User: How does an antibody grip a site where greasy side chains lie among charged ones? It has to cover the former without burying the latter unpartnered. The target here is a bacterial DUF2442 domain-containing protein, and the binder is an antibody Fv.

Target: MNPRIKQVIPRDDYKLLLFFTNGEKGVYDCLHLLDFGVFKELQDKNYFKLAKALHGTVVWPHEQDICPDTLYLDSVKENA

Starting design: VH: EVKLVESGGGLVKPGGSLKLSCAASGFTLSSLILSWIRQTPEKRLEWVATILDTSSDTYYPDSVKGRFTISKDNARNTLYLQMSSLRSGDTALYYCTRMSSSLLGLTVWGQGTTVTVSS VL: DVLMTQTPLSLPVSLGDQASISCRSSQSLLNSILGNRLEWYLQKPGQSPKLLIYKASNRFSGVPDRFSGSGSGTDFTLKISRVEAEDLGVYYCFQSSNESFTFGSGTKLEIK

Folding the sequences together gives this model.
Amino acid sequence: MNPRIKQVIPRDDYKLLLFFTNGEKGVYDCLHLLDFGVFKELQDKNYFKLAKALHGTVVWPHEQDICPDTLYLDSVKENA
Amino acid sequence: EVKLVESGGGLVKPGGSLKLSCAASGFTLSSLILSWIRQTPEKRLEWVATILDTSSDTYYPDSVKGRFTISKDNARNTLYLQMSSLRSGDTALYYCTRMSSSLLGLTVWGQGTTVTVSS
Amino acid sequence: DVLMTQTPLSLPVSLGDQASISCRSSQSLLNSILGNRLEWYLQKPGQSPKLLIYKASNRFSGVPDRFSGSGSGTDFTLKISRVEAEDLGVYYCFQSSNESFTFGSGTKLEIK
């Protein structure tokens, strides 16, 4: 089971800085999502910044969420 | 090297079913937007199905909605297309493809697998 | 659905000529964040399609600089400044907006 999201810091360039439960950090790029379904709302930077860590993943107020396995596997990791 | 290999094509009667597979190597399927694109005998390219990496949400054109299901198995690193209620208009060469997150383009294509729907 | 109208359907040329292919969409493909959601692909005989141009004007890695894309919104053009034998095949424009993907009907580039 992949590590879960402990903390998220949304950035102005539609990227998420992720802190995982195993102490790793990663950057996830949301750009490819912005034209799909409920994720179109993320194009508004003020709304994008409302991302928070909840129950091991990243969620937004209108119930957009991202699979935690995807966040871990697809983020660019920062080495310790 | 990044590679996609389709399989499972064949001859099937109208009304029948067929499941296509696309084996990925050199990357994980949980990573990007994955699609099935088909090429008709008239050489037109038609989109068939897309699955998102984030929530496994799926998208289909009206021509196949309700008949085709895209899915993936991360443990086997394989993308699938389950086809049902097949008709002659579904005859095509079926490709799987991956969209690059940085370029937002279809940068990886397989060689395709042929589906022929004939009485 | 976004309709993609590609012209011409067949484009006979001599080697060394300039070639120009037009693609028009029924809706604007310009996204304020993502840019133009328009791509060009080449399919050579017996091969799968290969990406040439993404975001309307950017050449993919390994694509010669004789290929150029231009246009924005609804009208797009692919130009080949000096056609070589390896450029022969079918060219497709492609859009990926509004949760749907649409290819143009194709332009066959062939030697006259």

Model: Every structure and binding effect here is computed, not measured. H: and L: mark the binder's heavy and light chains, and unprefixed residues are the target's. Numbering runs sequentially along each chain, without an antibody scheme. Each variant is built on, and compared with, the incumbent, the best design so far. The starting design has no reliably predicted binding position.

User: What does H:S30Q do in CDR-H1?

Model: It ranks about level, so the start remains the incumbent. Glutamine offers a longer polar reach than serine, but neither design docks clearly enough to assign contacts.

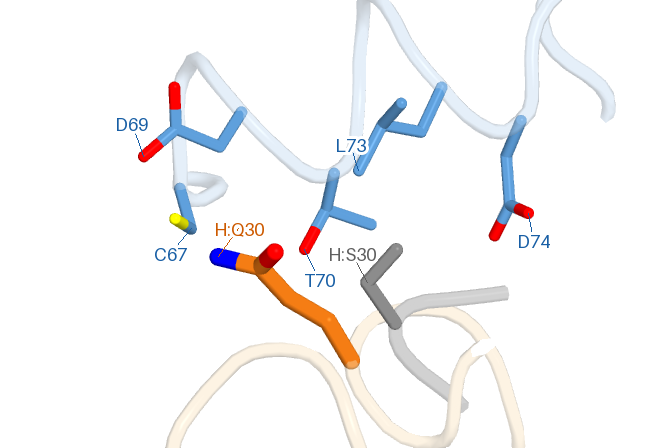
H:S30Q, with the old side chain gray, the new one orange, and target residues including T70, L73 and D74 blue. Only one of the repeated predictions is pictured each time, with dashes for its possible hydrogen bonds; the description keeps to bonds found in a majority of the models.

User: And H:S30T/H:L104A/L:R37L?

Model: Computed binding goes down. The changes add a branch in CDR-H1, trim a CDR-H3 leucine and remove a positive charge from CDR-L1. With no dependable complex, the cause stays open.

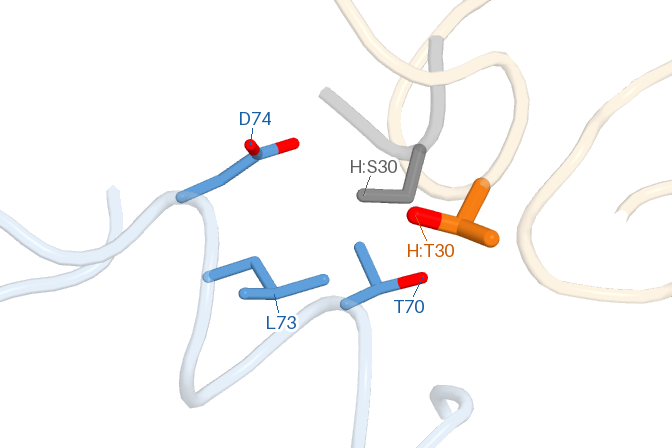
H:S30T with target T70, L73 and D74.

User: What about L:E99M alone?

Model: It ranks lower. Methionine replaces a CDR-L3 carboxylate with a nonpolar chain of similar length. That hints that the acid is useful, though neither model establishes a partner for it.

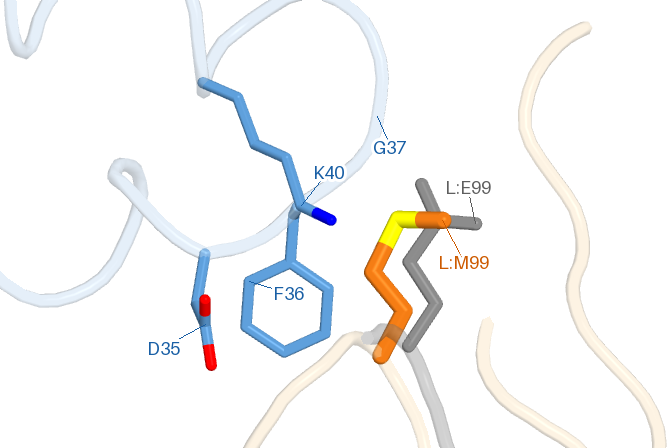
L:E99M with target D35, F36, G37 and K40.

User: How does H:I33L/H:T54S/L:S97Y fare?

Model: It roughly ties and is not kept. Two conservative heavy-chain swaps and a new aromatic ring in CDR-L3 leave the binding position unresolved.

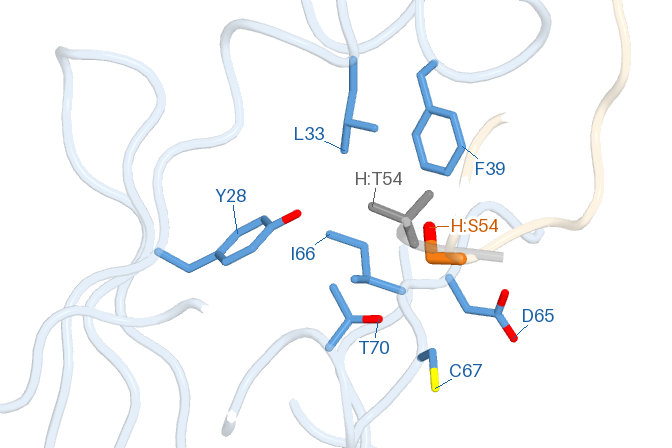
H:T54S with target L33, F39, I66, C67 and T70.

User: And H:S30N/H:L32I/L:N31T?

Model: This comes out behind in the prediction. Each position stays polar or nonpolar as before while changing shape, and there are no trustworthy contacts to explain the drop.

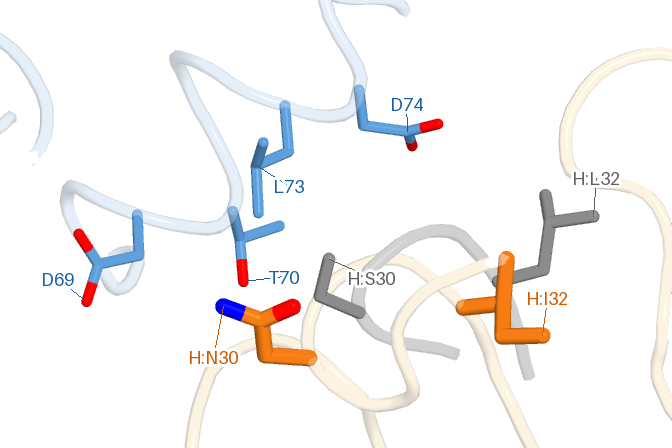
H:S30N/H:L32I with target D69, T70, L73 and D74.

User: What happens with H:S30G/H:S31R/L:N98H?

Model: The variant ranks lower. CDR-H1 gains flexibility and a positive charge, and CDR-L3 an imidazole, but docking is too uncertain to say which matters.

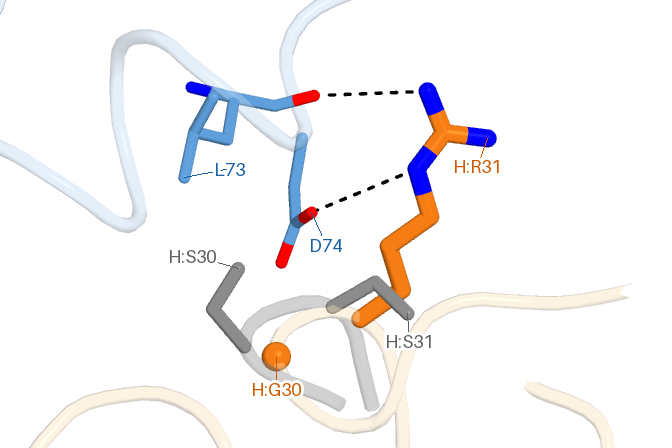
H:S30G/H:S31R with target L73 and D74.

User: What about H:M99R/L:I33V?

Model: Computed binding goes up, and both changes enter the incumbent. There is now a defined complex, in which L:V33 of CDR-L1 rests against Y14 and Q43. Valine is one carbon smaller than isoleucine and may fit there more easily. H:R99 adds a positive charge to CDR-H3 but has no consistent target partner in this model. Since they arrive together, neither change can take the credit.

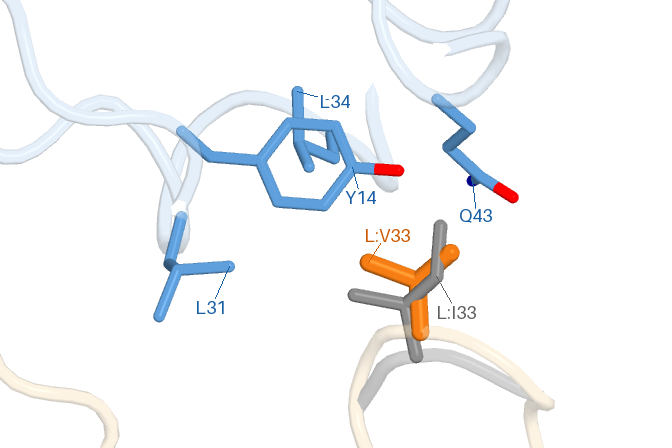
L:I33V with target Y14, L31, L34 and Q43.

User: What does H:Y59W do in CDR-H2?

Model: It is predicted to destabilize the complex. The tyrosine lies against F36, in a target loop, and with tryptophan the docking becomes uncertain. The larger ring may be hard to accommodate in this incumbent.

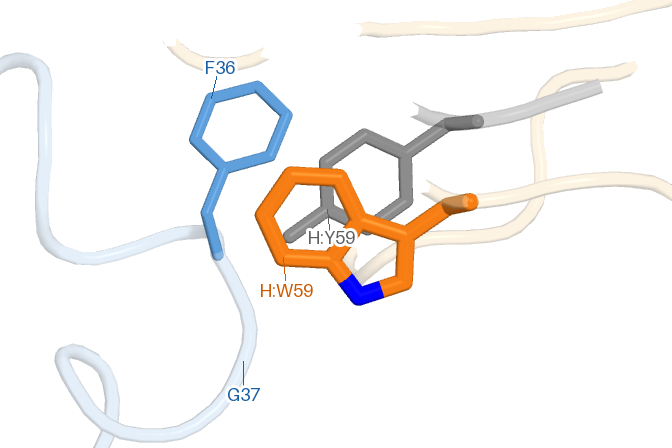
H:Y59W with target F36 and G37.

User: And H:L32N/L:R37N?

Model: That ranks lower. In the incumbent, H:L32 touches Y28, H32, T70 and D74, while L:R37 forms a salt bridge with D35. The variant has no settled placement. Asparagine supplies neither leucine's nonpolar surface nor arginine's charge and reach, so either loss could contribute.

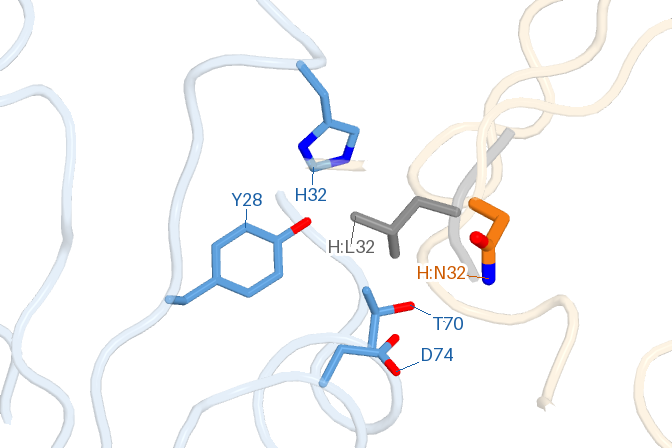
H:L32N with target Y28, H32, T70 and D74.

User: How does H:T54V/H:Y59W/H:S101E compare?

Model: It comes out ahead in the prediction, and all three changes carry forward. In CDR-H2, H:T54 touches L33, I66 and T70. Valine keeps those contacts and adds F39, plus a backbone-to-backbone hydrogen bond with C67. Trading a hydroxyl for a methyl preserves the branched shape and plausibly suits this largely hydrophobic patch.

H:W59 meets F36 as the tyrosine does. In CDR-H3, serine's contact with H32 gives way to a glutamate that only grazes D29, H32 and D74. Elsewhere, H:S30 gains a backbone hydrogen bond to T70, H:S31 reaches D74 and H:L52 reaches L33, while H:L32 loses its packing against D74 and L:E99 against K40. Since H:Y59W ranks lower alone, its companions may either offset it or make room for it.

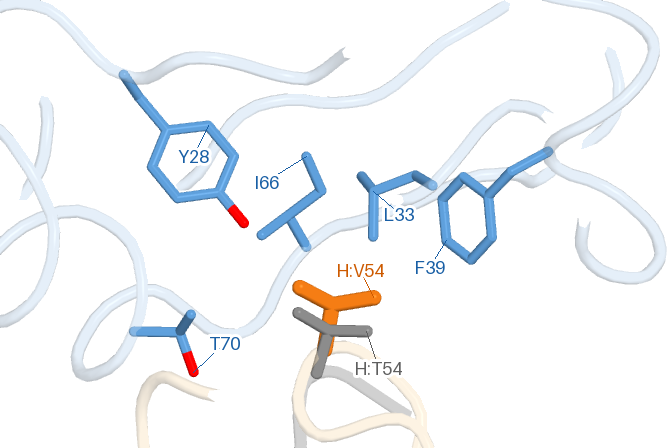
H:T54V with target Y28, L33, F39, I66 and T70.

User: What about H:S31T/L:S96T/L:F101W?

Model: The set is predicted to stabilize the complex and joins the incumbent. H:T31 keeps serine's contact with D74 and adds L73, plausibly through its extra methyl. In CDR-L3, L:W101 lies against F36, which the smaller phenylalanine only brushes. L:T96, like the serine, hardly reaches D35.

H:T50 also comes against F36. H:D53 gains a hydrogen bond to H32, and its bond to T70 becomes a backbone one. H:S55 loses F39, and L:N31 its hydrogen bond to Q43. Fuller coverage of F36 and L73 is a reasonable explanation, though no change is isolated.

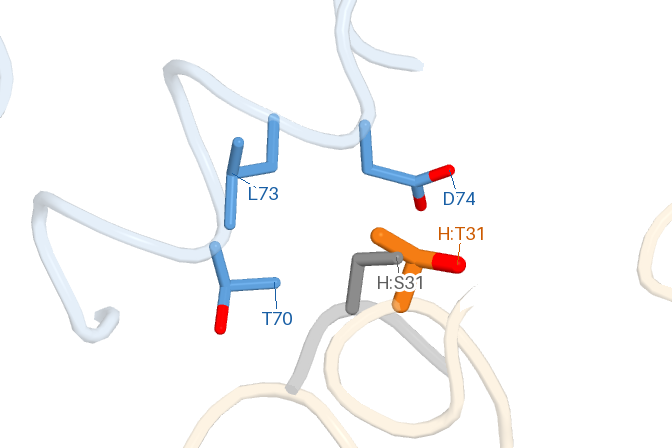
H:S31T with target T70, L73 and D74.

User: And H:T50S/L:N31D/L:E99M?

Model: Computed binding goes down sharply, and the docking loses definition. The incumbent's L:E99 touches F36, hydrogen-bonds to the G37 backbone and forms a salt bridge with K40. Methionine cannot reproduce that polar pairing, which fits its earlier drop alone. H:T50S also removes a methyl from a residue touching F36, and L:N31D puts a charge at the fringe of Q43, so the blame may be shared.

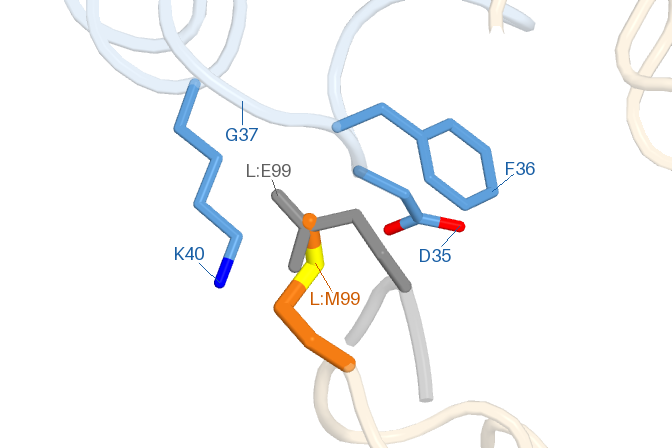
L:E99M with target D35, F36, G37 and K40.

User: What happens with H:V54I/H:R99L/H:L104F?

Model: It ranks far lower, with no reliable placement. In the current incumbent, H:R99 makes a salt bridge with D35, hydrogen-bonds to the H32 backbone and lies along F36. Leucine can offer only the nonpolar part of that. The other changes add bulk where H:V54 already meets L33, F39 and I66 and where H:L104 meets H32, so crowding is also possible.

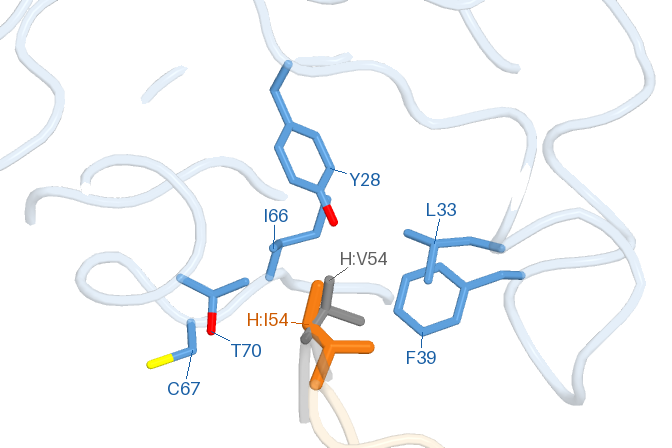
H:V54I with target L33, F39, I66 and C67.

User: How about H:S30G/H:R99K/L:V33G?

Model: This falls far behind in the prediction and has no clear docking. Lysine keeps the charge but lacks arginine's flat guanidinium, which may be needed to engage D35 and the H32 backbone together. L:V33G removes the side chain touching Y14 and Q43. H:S30 only skims T70 and L73, but both glycines could loosen their loops, so lysine is not necessarily the cause.

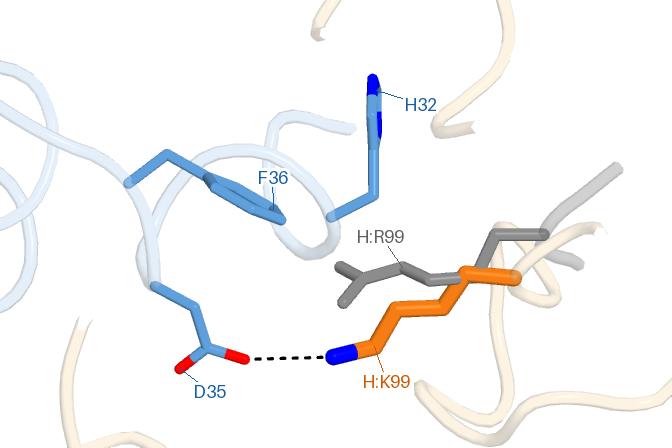
H:R99K with target H32, D35 and F36.

User: And H:S30L/H:T31I/H:L52W?

Model: Together they are predicted to destabilize the complex greatly. H:L52 sits among L33, F36 and F39, where tryptophan may be too large. Leucine and isoleucine also replace small polar residues near T70, L73 and D74. Overfilling is only an inference, since the variant's contacts cannot be assigned.

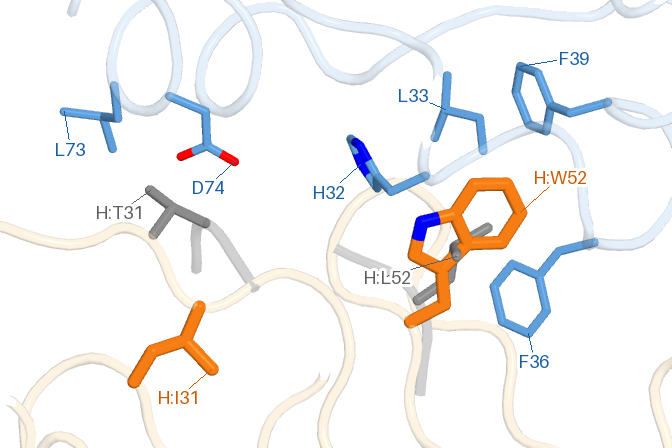
H:T31I/H:L52W with target L33, F36, F39, L73 and D74.

User: What does H:L32T do?

Model: It ranks higher and becomes the incumbent. By this stage the leucine has no persistent target contact, and threonine makes none either, so contacts do not explain the gain. A smaller, branched, more polar residue might favor the bound shape of CDR-H1.

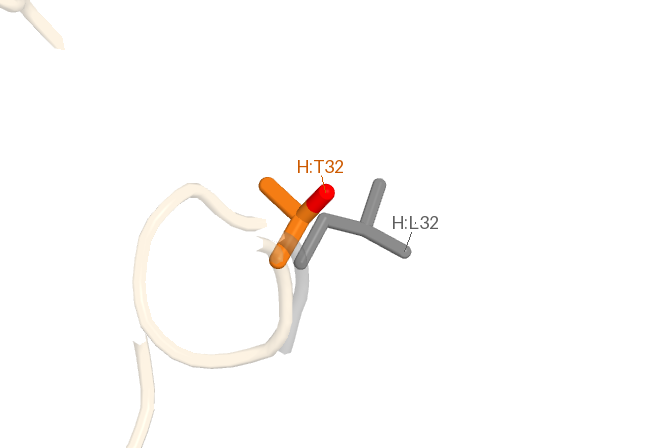
H:L32T, with no target residue near enough to draw.

User: What about H:W59V/L:E99T?

Model: Computed binding drops steeply, leaving no dependable complex. Both original residues touch F36. Valine offers much less surface than tryptophan, while threonine cannot form the K40 salt bridge and may be too short to reach G37. Either change could weaken the modelled hold on this loop.

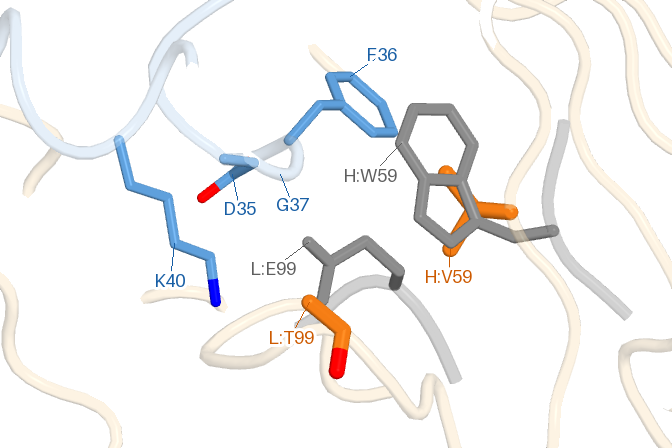
H:W59V/L:E99T with target D35, F36, G37 and K40.

User: And H:V54D/L:E99Y?

Model: The variant ranks far lower and cannot be placed reliably. Aspartate would bring a charge to valine's seat among L33, F39, I66 and T70, probably at a high cost in lost hydration, and might disturb the backbone bond to C67. Tyrosine could still touch F36 but gives up the charge pairing with K40.

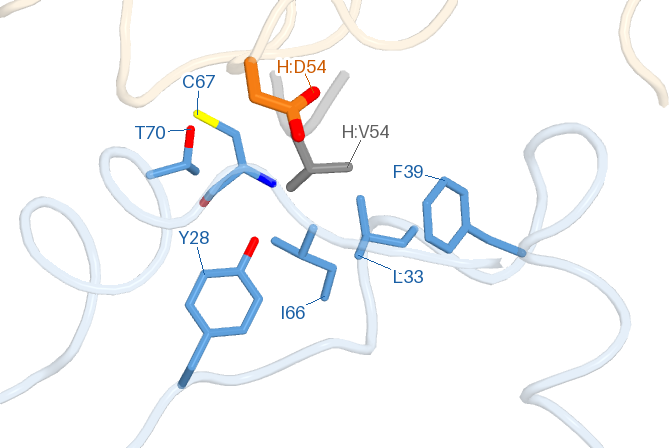
H:V54D, laid onto the earlier design's pose, with target L33, F39, I66, C67 and T70.

User: Which design is best overall?

Model: The incumbent carrying H:S31T/H:L32T/H:T54V/H:Y59W/H:M99R/H:S101E/L:I33V/L:S96T/L:F101W. It ranks far higher than the start, and its interface is predicted with moderate confidence.

Final design: VH: EVKLVESGGGLVKPGGSLKLSCAASGFTLSTTILSWIRQTPEKRLEWVATILDVSSDTWYPDSVKGRFTISKDNARNTLYLQMSSLRSGDTALYYCTRRSESLLGLTVWGQGTTVTVSS VL: DVLMTQTPLSLPVSLGDQASISCRSSQSLLNSVLGNRLEWYLQKPGQSPKLLIYKASNRFSGVPDRFSGSGSGTDFTLKISRVEAEDLGVYYCFQTSNESWTFGSGTKLEIK

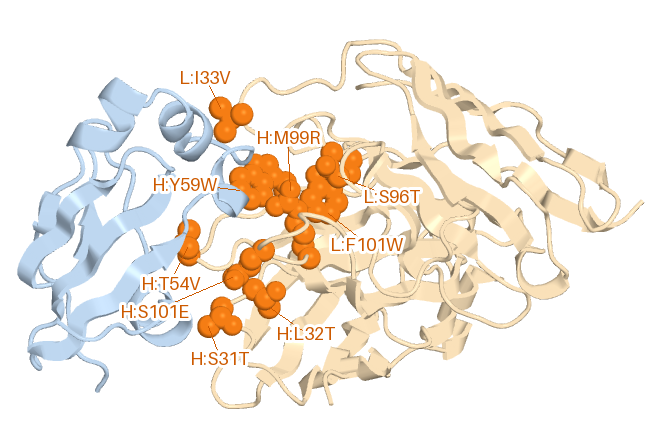
The whole final complex, with the target pale blue, the binder pale orange and side chains that differ from the start as orange spheres.

User: So what does this target want from a binder?

Model: The predictions favor enclosing F36 with aromatic and aliphatic surface, here from H:I33, H:T50, H:L52, H:W59 and L:W101. Beside it, they favor modest hydrophobic side chains, H:L52 and H:V54, against L33 and F39, with the valine also touching I66 and bonding to C67 through its backbone. Small branched residues cover the edges: H:T31 at L73 and D74, and L:V33 at Y14 and Q43.

They also favor partners for the charges flanking F36: arginines H:R99 and L:R37 for D35, and glutamate L:E99 for K40 and the G37 backbone. The match is imperfect, since H:D53 and H:E101 both sit near the like-charged D74.

Variants that remove those charge partners, put an acid in the hydrophobic patch, or enlarge H:L52 or H:V54 rank lower. Most of that evidence comes from combined changes, and context matters: H:Y59W ranks lower alone yet belongs to the best predicted design.